A lysine at the tip of a helix, reached by both chains of the starting antibody, marks this site on ribonuclease P protein component 4 from Saccharolobus islandicus. All structures and binding outcomes here are computed, not measured.

Target: MRIKNKIKKRIIELIELAYITARKGDLELAREYIKLAEMYSRKGRIKIPLKYKRMFCRKCYTPLITGVTERRRIRSKILIRTCLICNWQRRYVLSRNKGSNKEN

Starting antibody Fv: VH: QVQLVQSGAEVKKPGASVKVSCKASGYTFTLSFMHWVRQAPGQGLEWMGRIDPQVGKAKYAPRLQDRVTMTRDTSTSTVYMELSSLRSEDTAVYYCAREEYTFDPDKEDKLYWGQGTTVTVSS VL: DVVMTQSPLSLPVTLGQPASISCKSSQSLLRYDGITYLNWFQQRPGQSPRRLIYKASNRASGVPDRFSGSGSGTDFTLKISRVEAEDVGVYYCMQDVQLPYTFGQGTRLEIK

Predicted complex (target, then binder):
């Protein structure tokens, strides 16, 4: 239980570091951090929290920075996020309250 | 509480190599970049490169990339900078510096410096 | 490489008087995120460098309020409103917008 909490914290730290690294322009290193976080998640059977899963492209592992590595559009209460590196799209249904999103 | 302690002064001949160490304490070693910056006598500061201790990848200044190698040892929380084919113009004080990046935009990115290591290259 | 050019390179100042150091970059230091990646460093005699200003205008922790940074794009200024004896040293601007990170040549501040 304590060991899984430490690994989960490590996963989150790597994803946050990847975002910072991508913001500094080193996308290759940023992807390495994401891949490492994914490895810890698989090996430890620990789910990545949804907030952090949505911080990177699930196809190419590039951290998603609006206006730099991703584009966001809203059409008819659907948020469409496009990775500008590999053109992968994700669609999220916007809720009436608190901006809860669901992938289509 | 963050401490960066560098190895002692070195005297080398032209053509030799030098390896300077930087031992870190007081923070999580693998979650911060480590930079190397040098300063020739009476001269300005020159950024040499940075290493990510987490995966061990480095980026080097193009002027030095053929001669510099940065490595780390996570078990001792130590970063190394090795400069080969030394020339007299490599005589300098060599600093390691930890850059603490924060995800929180309201917090300052802090920068911590080692004490410096004097490397003298003379025949 | 982004070239950073400081002026003056030598700055003798009377105690209590203001000082101003200019830094020009060969290209804009403004990133898409609206942040300008310009730093000012102070190096006192015999010491490691110390950051004074980050993101063009923010004072680092523990830096007295007589130091201020300003500017945008390619033109930047460090000001000291009233120079004190402890301000003697060399001042460097530095960009961290792209690799390799680069410093200005330095400005030596001395009390005349």
């Amino acid at each position: 239980m304590r060991i899984k909490n430490k690994i989960k914290k490590r996963i989150i730290e790597l994803i946050e570091l990847a975002y910072i690294t991508a913001r500094k322009g080193d996308l290759e290193l940023a992807r390495e951090y994401i891949k490492l976080a994914e490895m810890y998640s698989r090996k430890g059977r620990i789910k990545i929290p949804l907030k952090y899963k949505r911080m990177f492209c699930r196809k190419c592992y590039t951290p998603l920075i609006t206006g730099v590595t991703e584009r966001r559009r809203i059409r008819s209460k659907i948020l469409i996020r496009t990775c500008l590196i590999c053109n992968w799209q994700r669609r999220y249904v916007l809720s009436r309250n608190k901006g809860s999103n669901k992938e289509n | 509480q963050v401490q960066l302690v560098q190895s002692g002064a070195e005297v080398k001949k032209p053509g030799a190599s030098v390896k300077v160490s930087c031992k870190a304490s007081g923070y999580t070693f693998t979650l911060s970049f480590m930079h190397w910056v040098r300063q020739a006598p009476g001269q300005g500061l020159e950024w040499m490169g940075r290493i990510d201790p987490q995966v061990g990848k480095a980026k080097y200044a193009p002027r030095l990339q053929d001669r510099v190698t940065m490595t780390r040892d996570t078990s001792t929380s130590t970063v190394y900078m090795e400069l080969s084919s030394l020339r007299s113009e490599d005589t300098a004080v060599y600093y390691c510096a930890r850059e603490e990046y924060t995800f929180d935009p309201d917090k300052e990115d802090k920068l911590y410096w080692g004490q410096g290591t004097t490397v003298t290259v003379s025949s | 490489d982004v070239v950073m050019t400081q002026s003056p390179l030598s700055l003798p100042v009377t105690l209590g008087q203001p000082a101003s150091i200019s830094c020009k970059s060969s290209q804009s230091l403004l990133r898409y995120d609206g942040i300008t990646y310009l730093n000012w460093f102070q190096q006192r005699p015999g010491q490691s460098p110390r950051r004074l200003i980050y993101k063009a205008s923010n004072r680092a922790s523990g830096v007295p309020d007589r130091f201020s940074g300003s500017g945008s794009g390619t033109d930047f200024t460090l000001k000291i409103s009233r120079v004190e004896a402890e301000d003697v040293g060399v001042y460097y601007c530095m960009q961290d917008v792209q690799l390799p990170y680069t410093f200005g040549q330095g400005t030596r501040l001395e009390i005349k």

Numbering runs sequentially along each chain, without an antibody scheme.

The first candidate makes the heavy-chain changes p.Phe33Ser/p.Gln54Trp/p.Phe103Ala. What follows is a large predicted impairment of binding. Originally, heavy-chain Phe33 covers target Leu29, Gln54 hydrogen-bonds to target Arg10, and Phe103 in CDR-H3 lies against target Glu16, Tyr19, Ile20 and Met55. No reliable pose emerges, so lost aromatic packing is only a plausible cause.

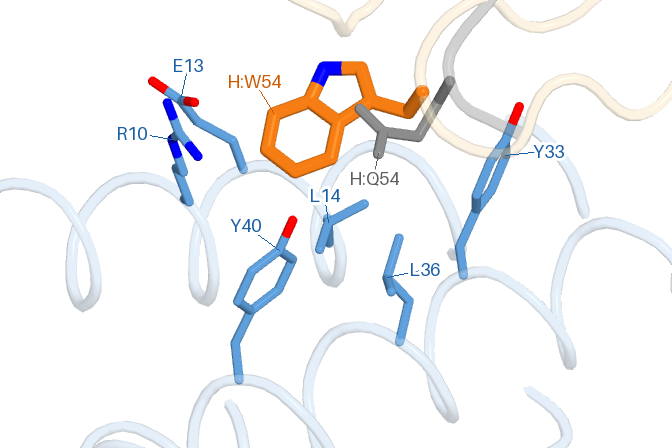
Heavy-chain p.Gln54Trp, old side chain gray and new orange, near target Arg10, Leu14 and Tyr33 in blue. The close-ups each come from a single predicted structure, whose polar contacts are dashed; the description keeps to bonds found in a majority of the models.

Swapped into the starting design, heavy-chain p.Phe103His and light-chain p.Tyr32Glu/p.Asp96Tyr sharply impair predicted binding. They replace side chains that pack around target Ile20 and Val68 and form a salt bridge with target Lys24. The model cannot place this candidate with confidence, and the blame cannot be divided.

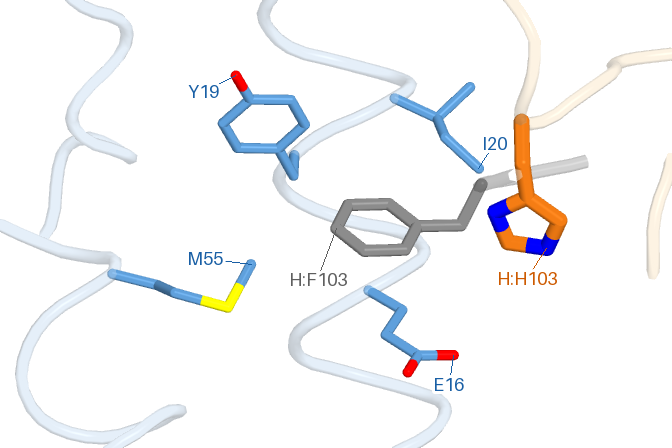
Heavy-chain p.Phe103His near target Glu16, Tyr19, Ile20 and Met55.

There is reason to expect that heavy-chain p.Thr30Tyr/p.Asp52Ser/p.Gln54Asp with light-chain p.Asp33Tyr makes binding stronger. In heavy-chain CDR-H2, Asp54 turns a hydrogen bond to target Arg10 into a salt bridge, while Ser52 preserves the hydrogen bond to target Tyr33. Heavy-chain Tyr30 rests against Arg10, where threonine hydrogen-bonded. Light-chain Tyr33 covers target Arg23 and Ile65, where aspartate made little contact, although light-chain Arg31 loses its backbone hydrogen bonds to the target. Charge pairing and added packing may both help, and all four changes carry forward.

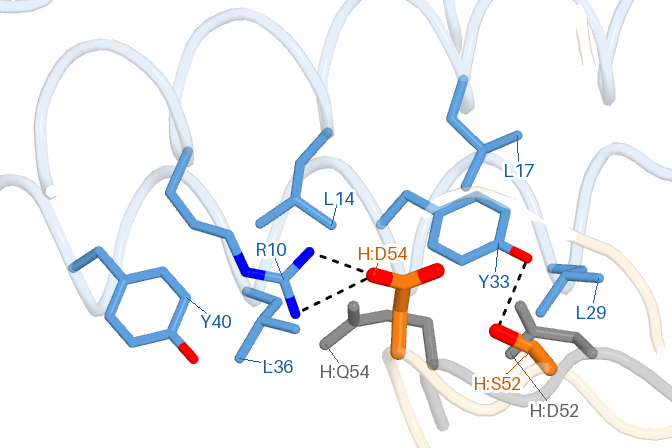
Heavy-chain p.Asp52Ser/p.Gln54Asp near target Arg10, Leu14 and Tyr33.

The candidate with heavy-chain p.Phe103Gly and light-chain p.Tyr32Pro/p.Tyr37Met falls far below the best design so far in modelled binding. It removes rings that meet target Ile20, Arg23 and Lys24. Glycine and proline might also disturb the loops, but there is no dependable pose to inspect.

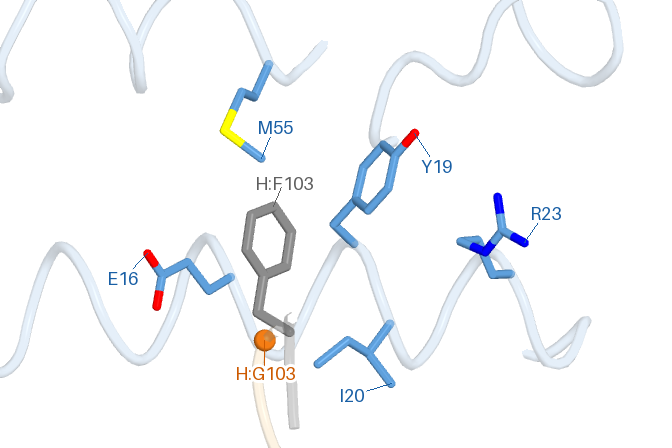
Heavy-chain p.Phe103Gly near target Tyr19, Ile20 and Met55.

The binder is changed by heavy-chain p.Phe103Leu alone, and predicted binding weakens. Leucine still reaches target Glu16 and Ile20 but misses Tyr19 and Met55. Hydrophobicity alone seems insufficient here: the broad ring spans more of the patch.

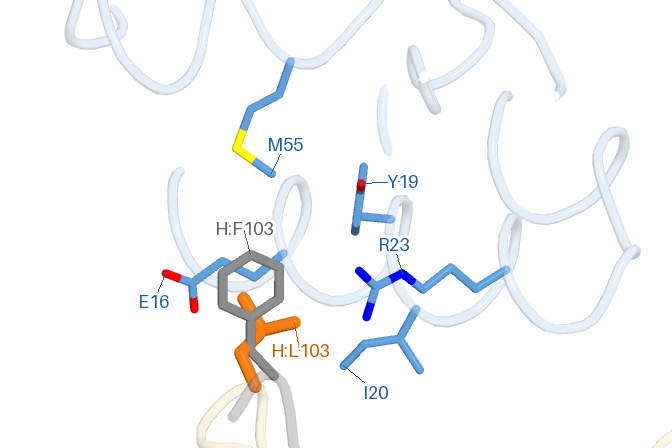
Heavy-chain p.Phe103Leu near target Glu16, Tyr19, Ile20 and Met55.

Introduced together, heavy-chain p.Asp54Glu and light-chain p.Arg31His/p.Tyr33Asp reduce computed binding. Heavy-chain Glu54 keeps the bridge to target Arg10, while light-chain His31 and Asp33 make polar contacts with target Arg23. These apparently fail to offset the lost tyrosine packing, the broken bridge from heavy-chain Glu99 to target Lys24, and heavy-chain Phe103's retreat from target Tyr19 and Met55.

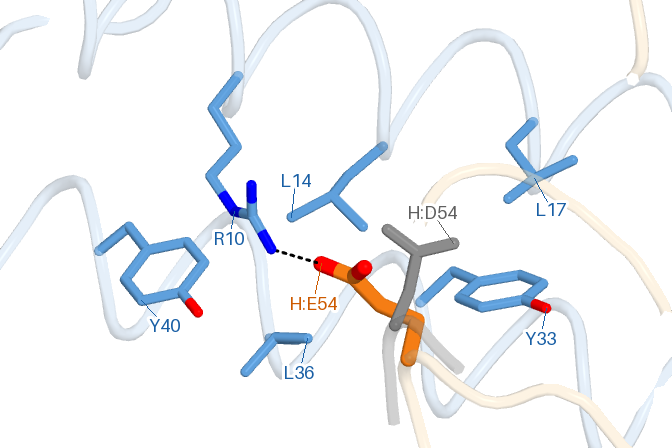
Heavy-chain p.Asp54Glu near target Arg10, Leu14 and Leu36.

Heavy-chain p.Tyr30Trp/p.Asp54Ile/p.Lys57His with light-chain p.Tyr37Glu is expected to leave binding about the same. Salt bridges to target Arg10 and Glu32 disappear, but heavy-chain Ile54 adds packing against target Leu36 and His57 hydrogen-bonds to target Glu32. Target Lys24 switches partners from light-chain Asp96 to heavy-chain Asp109. Gains may balance losses, and the changes are not kept.

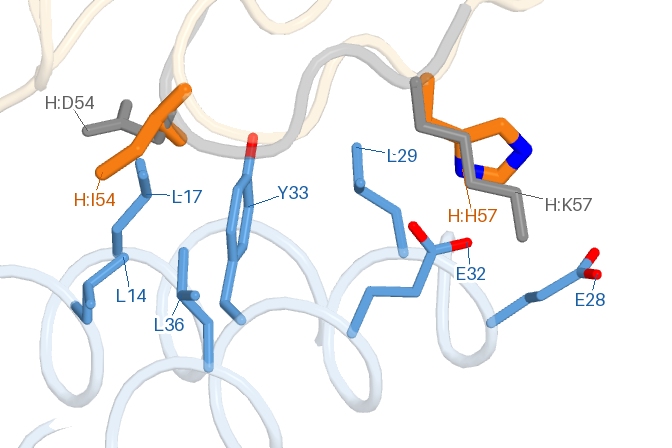
Heavy-chain p.Asp54Ile/p.Lys57His near target Leu14, Glu32 and Leu36.

With heavy-chain p.Asp54Glu/p.Phe103Ala and light-chain p.Tyr32Pro/p.Tyr33Phe, predicted binding trails the best design so far. Losing the rings against target Ile20 and Val68 could be responsible, but the pose is too uncertain to tell.

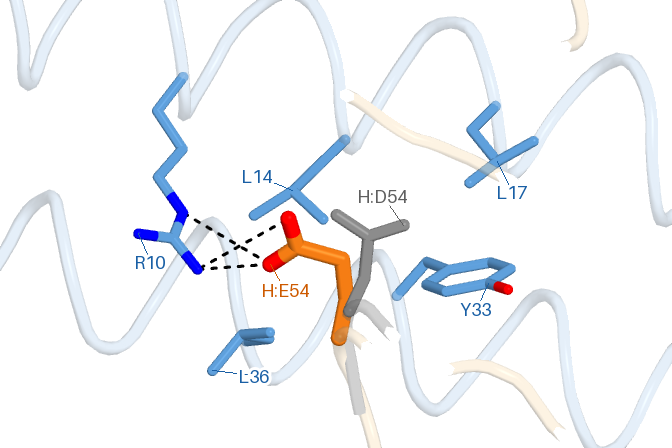
Heavy-chain p.Asp54Glu near target Arg10, Leu17 and Tyr33.

Heavy-chain p.Asp54Glu/p.Lys57His and light-chain p.Tyr33Gly come next. The computed result is weaker binding. The bridge to target Arg10 survives, but heavy-chain His57 lacks lysine's bridge to target Glu32, and light-chain Gly33 has no side chain to cover target Arg23 and Ile65. Either loss could matter.

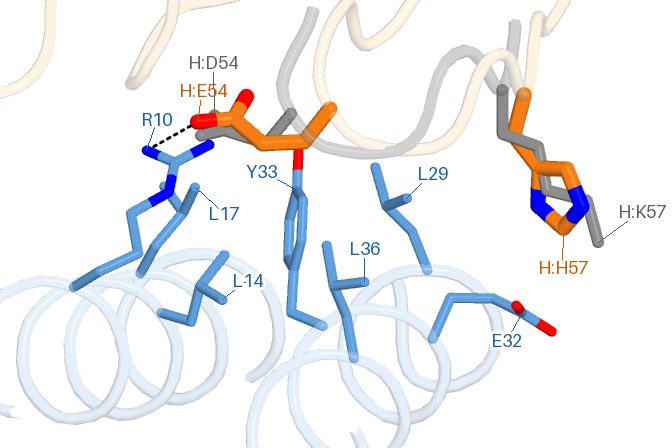
Heavy-chain p.Asp54Glu/p.Lys57His near target Arg10, Glu32 and Tyr33.

Placed in the best design so far, heavy-chain p.Tyr101Phe hardly alters predicted binding. Either ring sits against target Leu17 and Ile20, suggesting that the hydroxyl contributes little. Tyrosine stays.

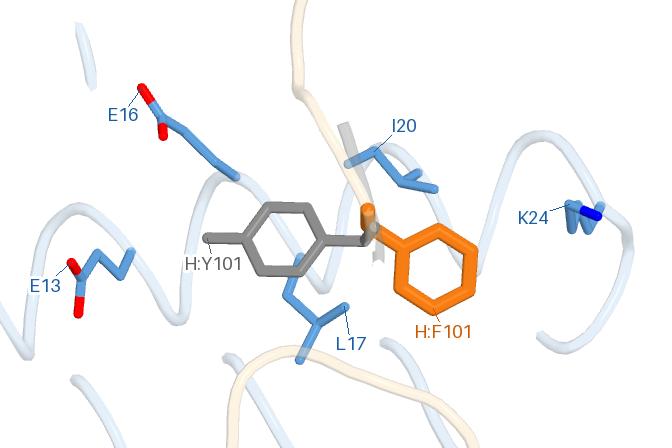
Heavy-chain p.Tyr101Phe near target Leu17, Ile20 and Lys24.

The expectation for heavy-chain p.Tyr30Gln/p.Ser52Tyr/p.Tyr101Ile/p.Phe103Arg is binding neither clearly stronger nor weaker. The pose shifts: heavy-chain Arg103 lies along target Glu16 and Met55, and Tyr52 hydrogen-bonds to target Glu13. Meanwhile, the new arginine approaches the like-charged target Lys51, and heavy-chain Arg50 loses its bridge to target Asp26. This looks like a different fit of similar quality, and it is not adopted.

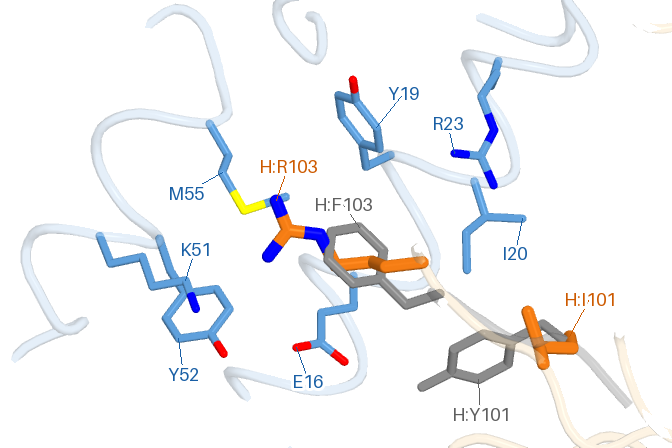
Heavy-chain p.Tyr101Ile/p.Phe103Arg near target Glu16, Ile20, Lys51 and Met55.

The heavy-chain p.Asp54Trp candidate underperforms the best design so far in predicted binding. Tryptophan contacts target Arg10, Leu14 and Leu36 but gives up the salt bridge and the packing against target Tyr33. Since isoleucine was tolerated alongside other changes, bulk may matter as well as charge.

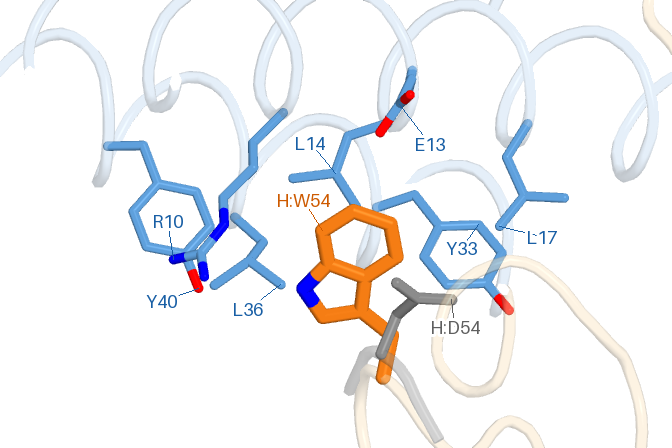
Heavy-chain p.Asp54Trp near target Arg10, Leu14 and Leu36.

The binder receives heavy-chain p.Val55Phe/p.Phe103Ala and light-chain p.Tyr32Glu. Modelled binding probably suffers. Heavy-chain Phe55 extends onto target Leu29 and Glu32, and light-chain Glu32 pairs with target Arg23. Heavy-chain Ala103, however, meets only target Glu13, and abandoning the phenylalanine's patch may outweigh those gains.

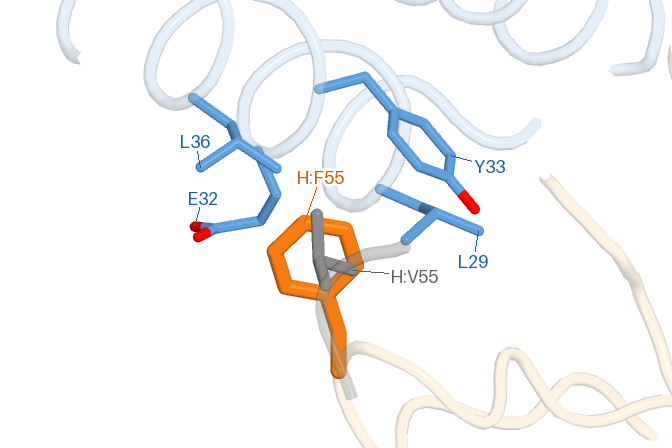
Heavy-chain p.Val55Phe near target Leu29, Glu32, Tyr33 and Leu36.

Swapped in alone, heavy-chain p.Phe33Met boosts predicted binding and is kept. This CDR-H1 methionine only grazes target Leu29 and Tyr33, where the ring lay snugly. Heavy-chain Ser52 now reaches Leu29, and target Lys24 trades light-chain Tyr37 and Asp96 for heavy-chain Asp109. A flexible side chain may let its neighbours settle, but the contacts do not clearly explain the gain.

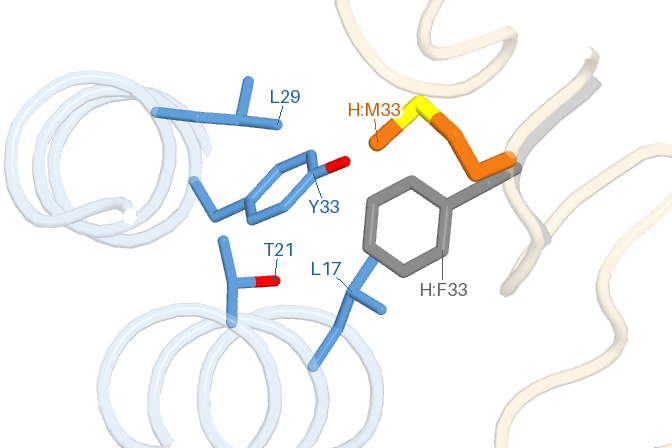
Heavy-chain p.Phe33Met near target Leu29 and Tyr33.

The candidate with heavy-chain p.Ser32Ala and light-chain p.Tyr32Ser/p.Thr36Asn/p.Gln98Asp lags behind the best design so far in computed binding. Light-chain Ser32 gives up tyrosine's packing against target Arg23 and Val68, while the other changed positions have little contact before or after. Indirect effects may contribute, since heavy-chain Tyr101 also leaves target Ile20 and Lys24.

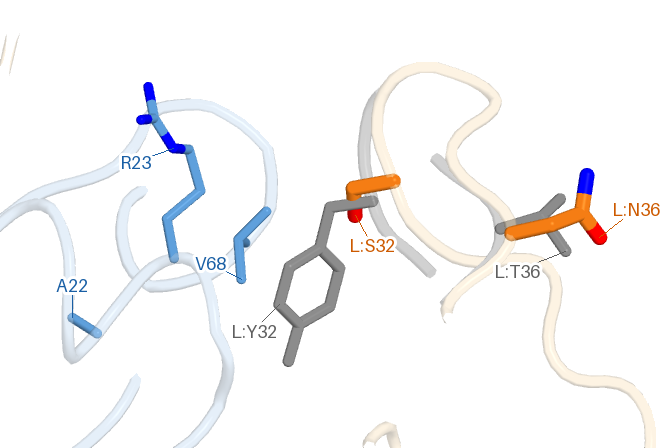
Light-chain p.Tyr32Ser/p.Thr36Asn near target Ala22, Arg23 and Val68.

There is reason to expect that heavy-chain p.Phe29Asn/p.Pro105Glu with light-chain p.Tyr32Ser strengthens binding. Heavy-chain Glu105 forms a salt bridge with target Arg23, which proline only brushed, and light-chain Tyr33 exchanges packing against target Ile65 for a hydrogen bond to the Arg23 backbone. Heavy-chain Asn29 makes no lasting contact, and light-chain Ser32 again sheds packing. The new bridge is a plausible cause, though untested alone. All three changes carry forward.

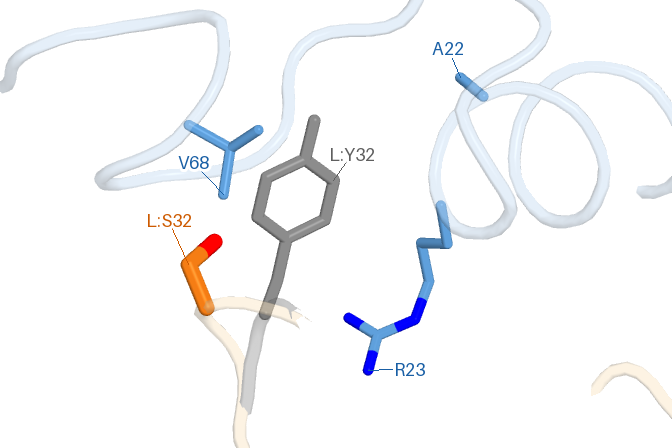
Light-chain p.Tyr32Ser near target Ala22, Arg23 and Val68.

The overall best design combines heavy-chain p.Phe29Asn/p.Thr30Tyr/p.Phe33Met/p.Asp52Ser/p.Gln54Asp/p.Pro105Glu with light-chain p.Tyr32Ser/p.Asp33Tyr. It is predicted to bind far better than the start, through a confidently modelled interface.

Final design: VH: QVQLVQSGAEVKKPGASVKVSCKASGYTNYLSMMHWVRQAPGQGLEWMGRISPDVGKAKYAPRLQDRVTMTRDTSTSTVYMELSSLRSEDTAVYYCAREEYTFDEDKEDKLYWGQGTTVTVSS VL: DVVMTQSPLSLPVTLGQPASISCKSSQSLLRSYGITYLNWFQQRPGQSPRRLIYKASNRASGVPDRFSGSGSGTDFTLKISRVEAEDVGVYYCMQDVQLPYTFGQGTRLEIK

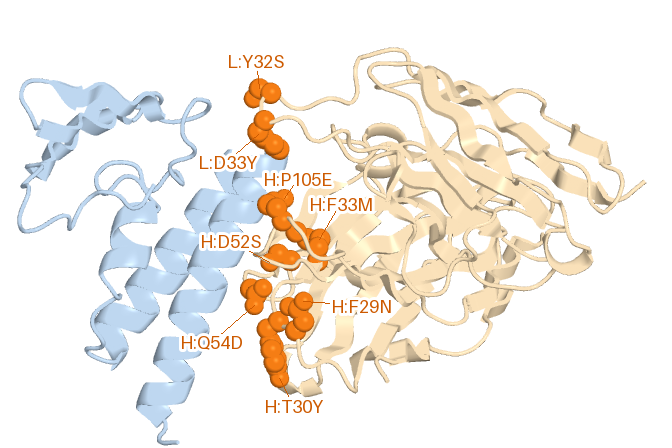
The final complex, with the target pale blue, the binder pale orange and changed side chains as orange spheres.

The predictions favor aromatic packing around target Ile20, bordered by complementary charges. Heavy-chain position 103 suits phenylalanine, which reaches target Tyr19 and Met55, while position 101 accepts tyrosine or phenylalanine. At the border, heavy-chain Asp54, Glu105 and Arg50 pair with target Arg10, Arg23 and Asp26, respectively, and light-chain Asp96 pairs with target Lys24. Methionine is preferred to phenylalanine at heavy-chain position 33. A small hydrogen-bonding residue at heavy-chain 52 and tyrosines at heavy-chain 30 and light-chain 33 also fit, though they, like the new acids, improve predicted binding only as tested in combination.

The predictions discourage shrinking heavy-chain Phe103 or placing tryptophan at heavy-chain 54 and, less conclusively, stripping the ring from light-chain 33. New contacts at the edge seem a poor trade when they come with lost packing at the centre.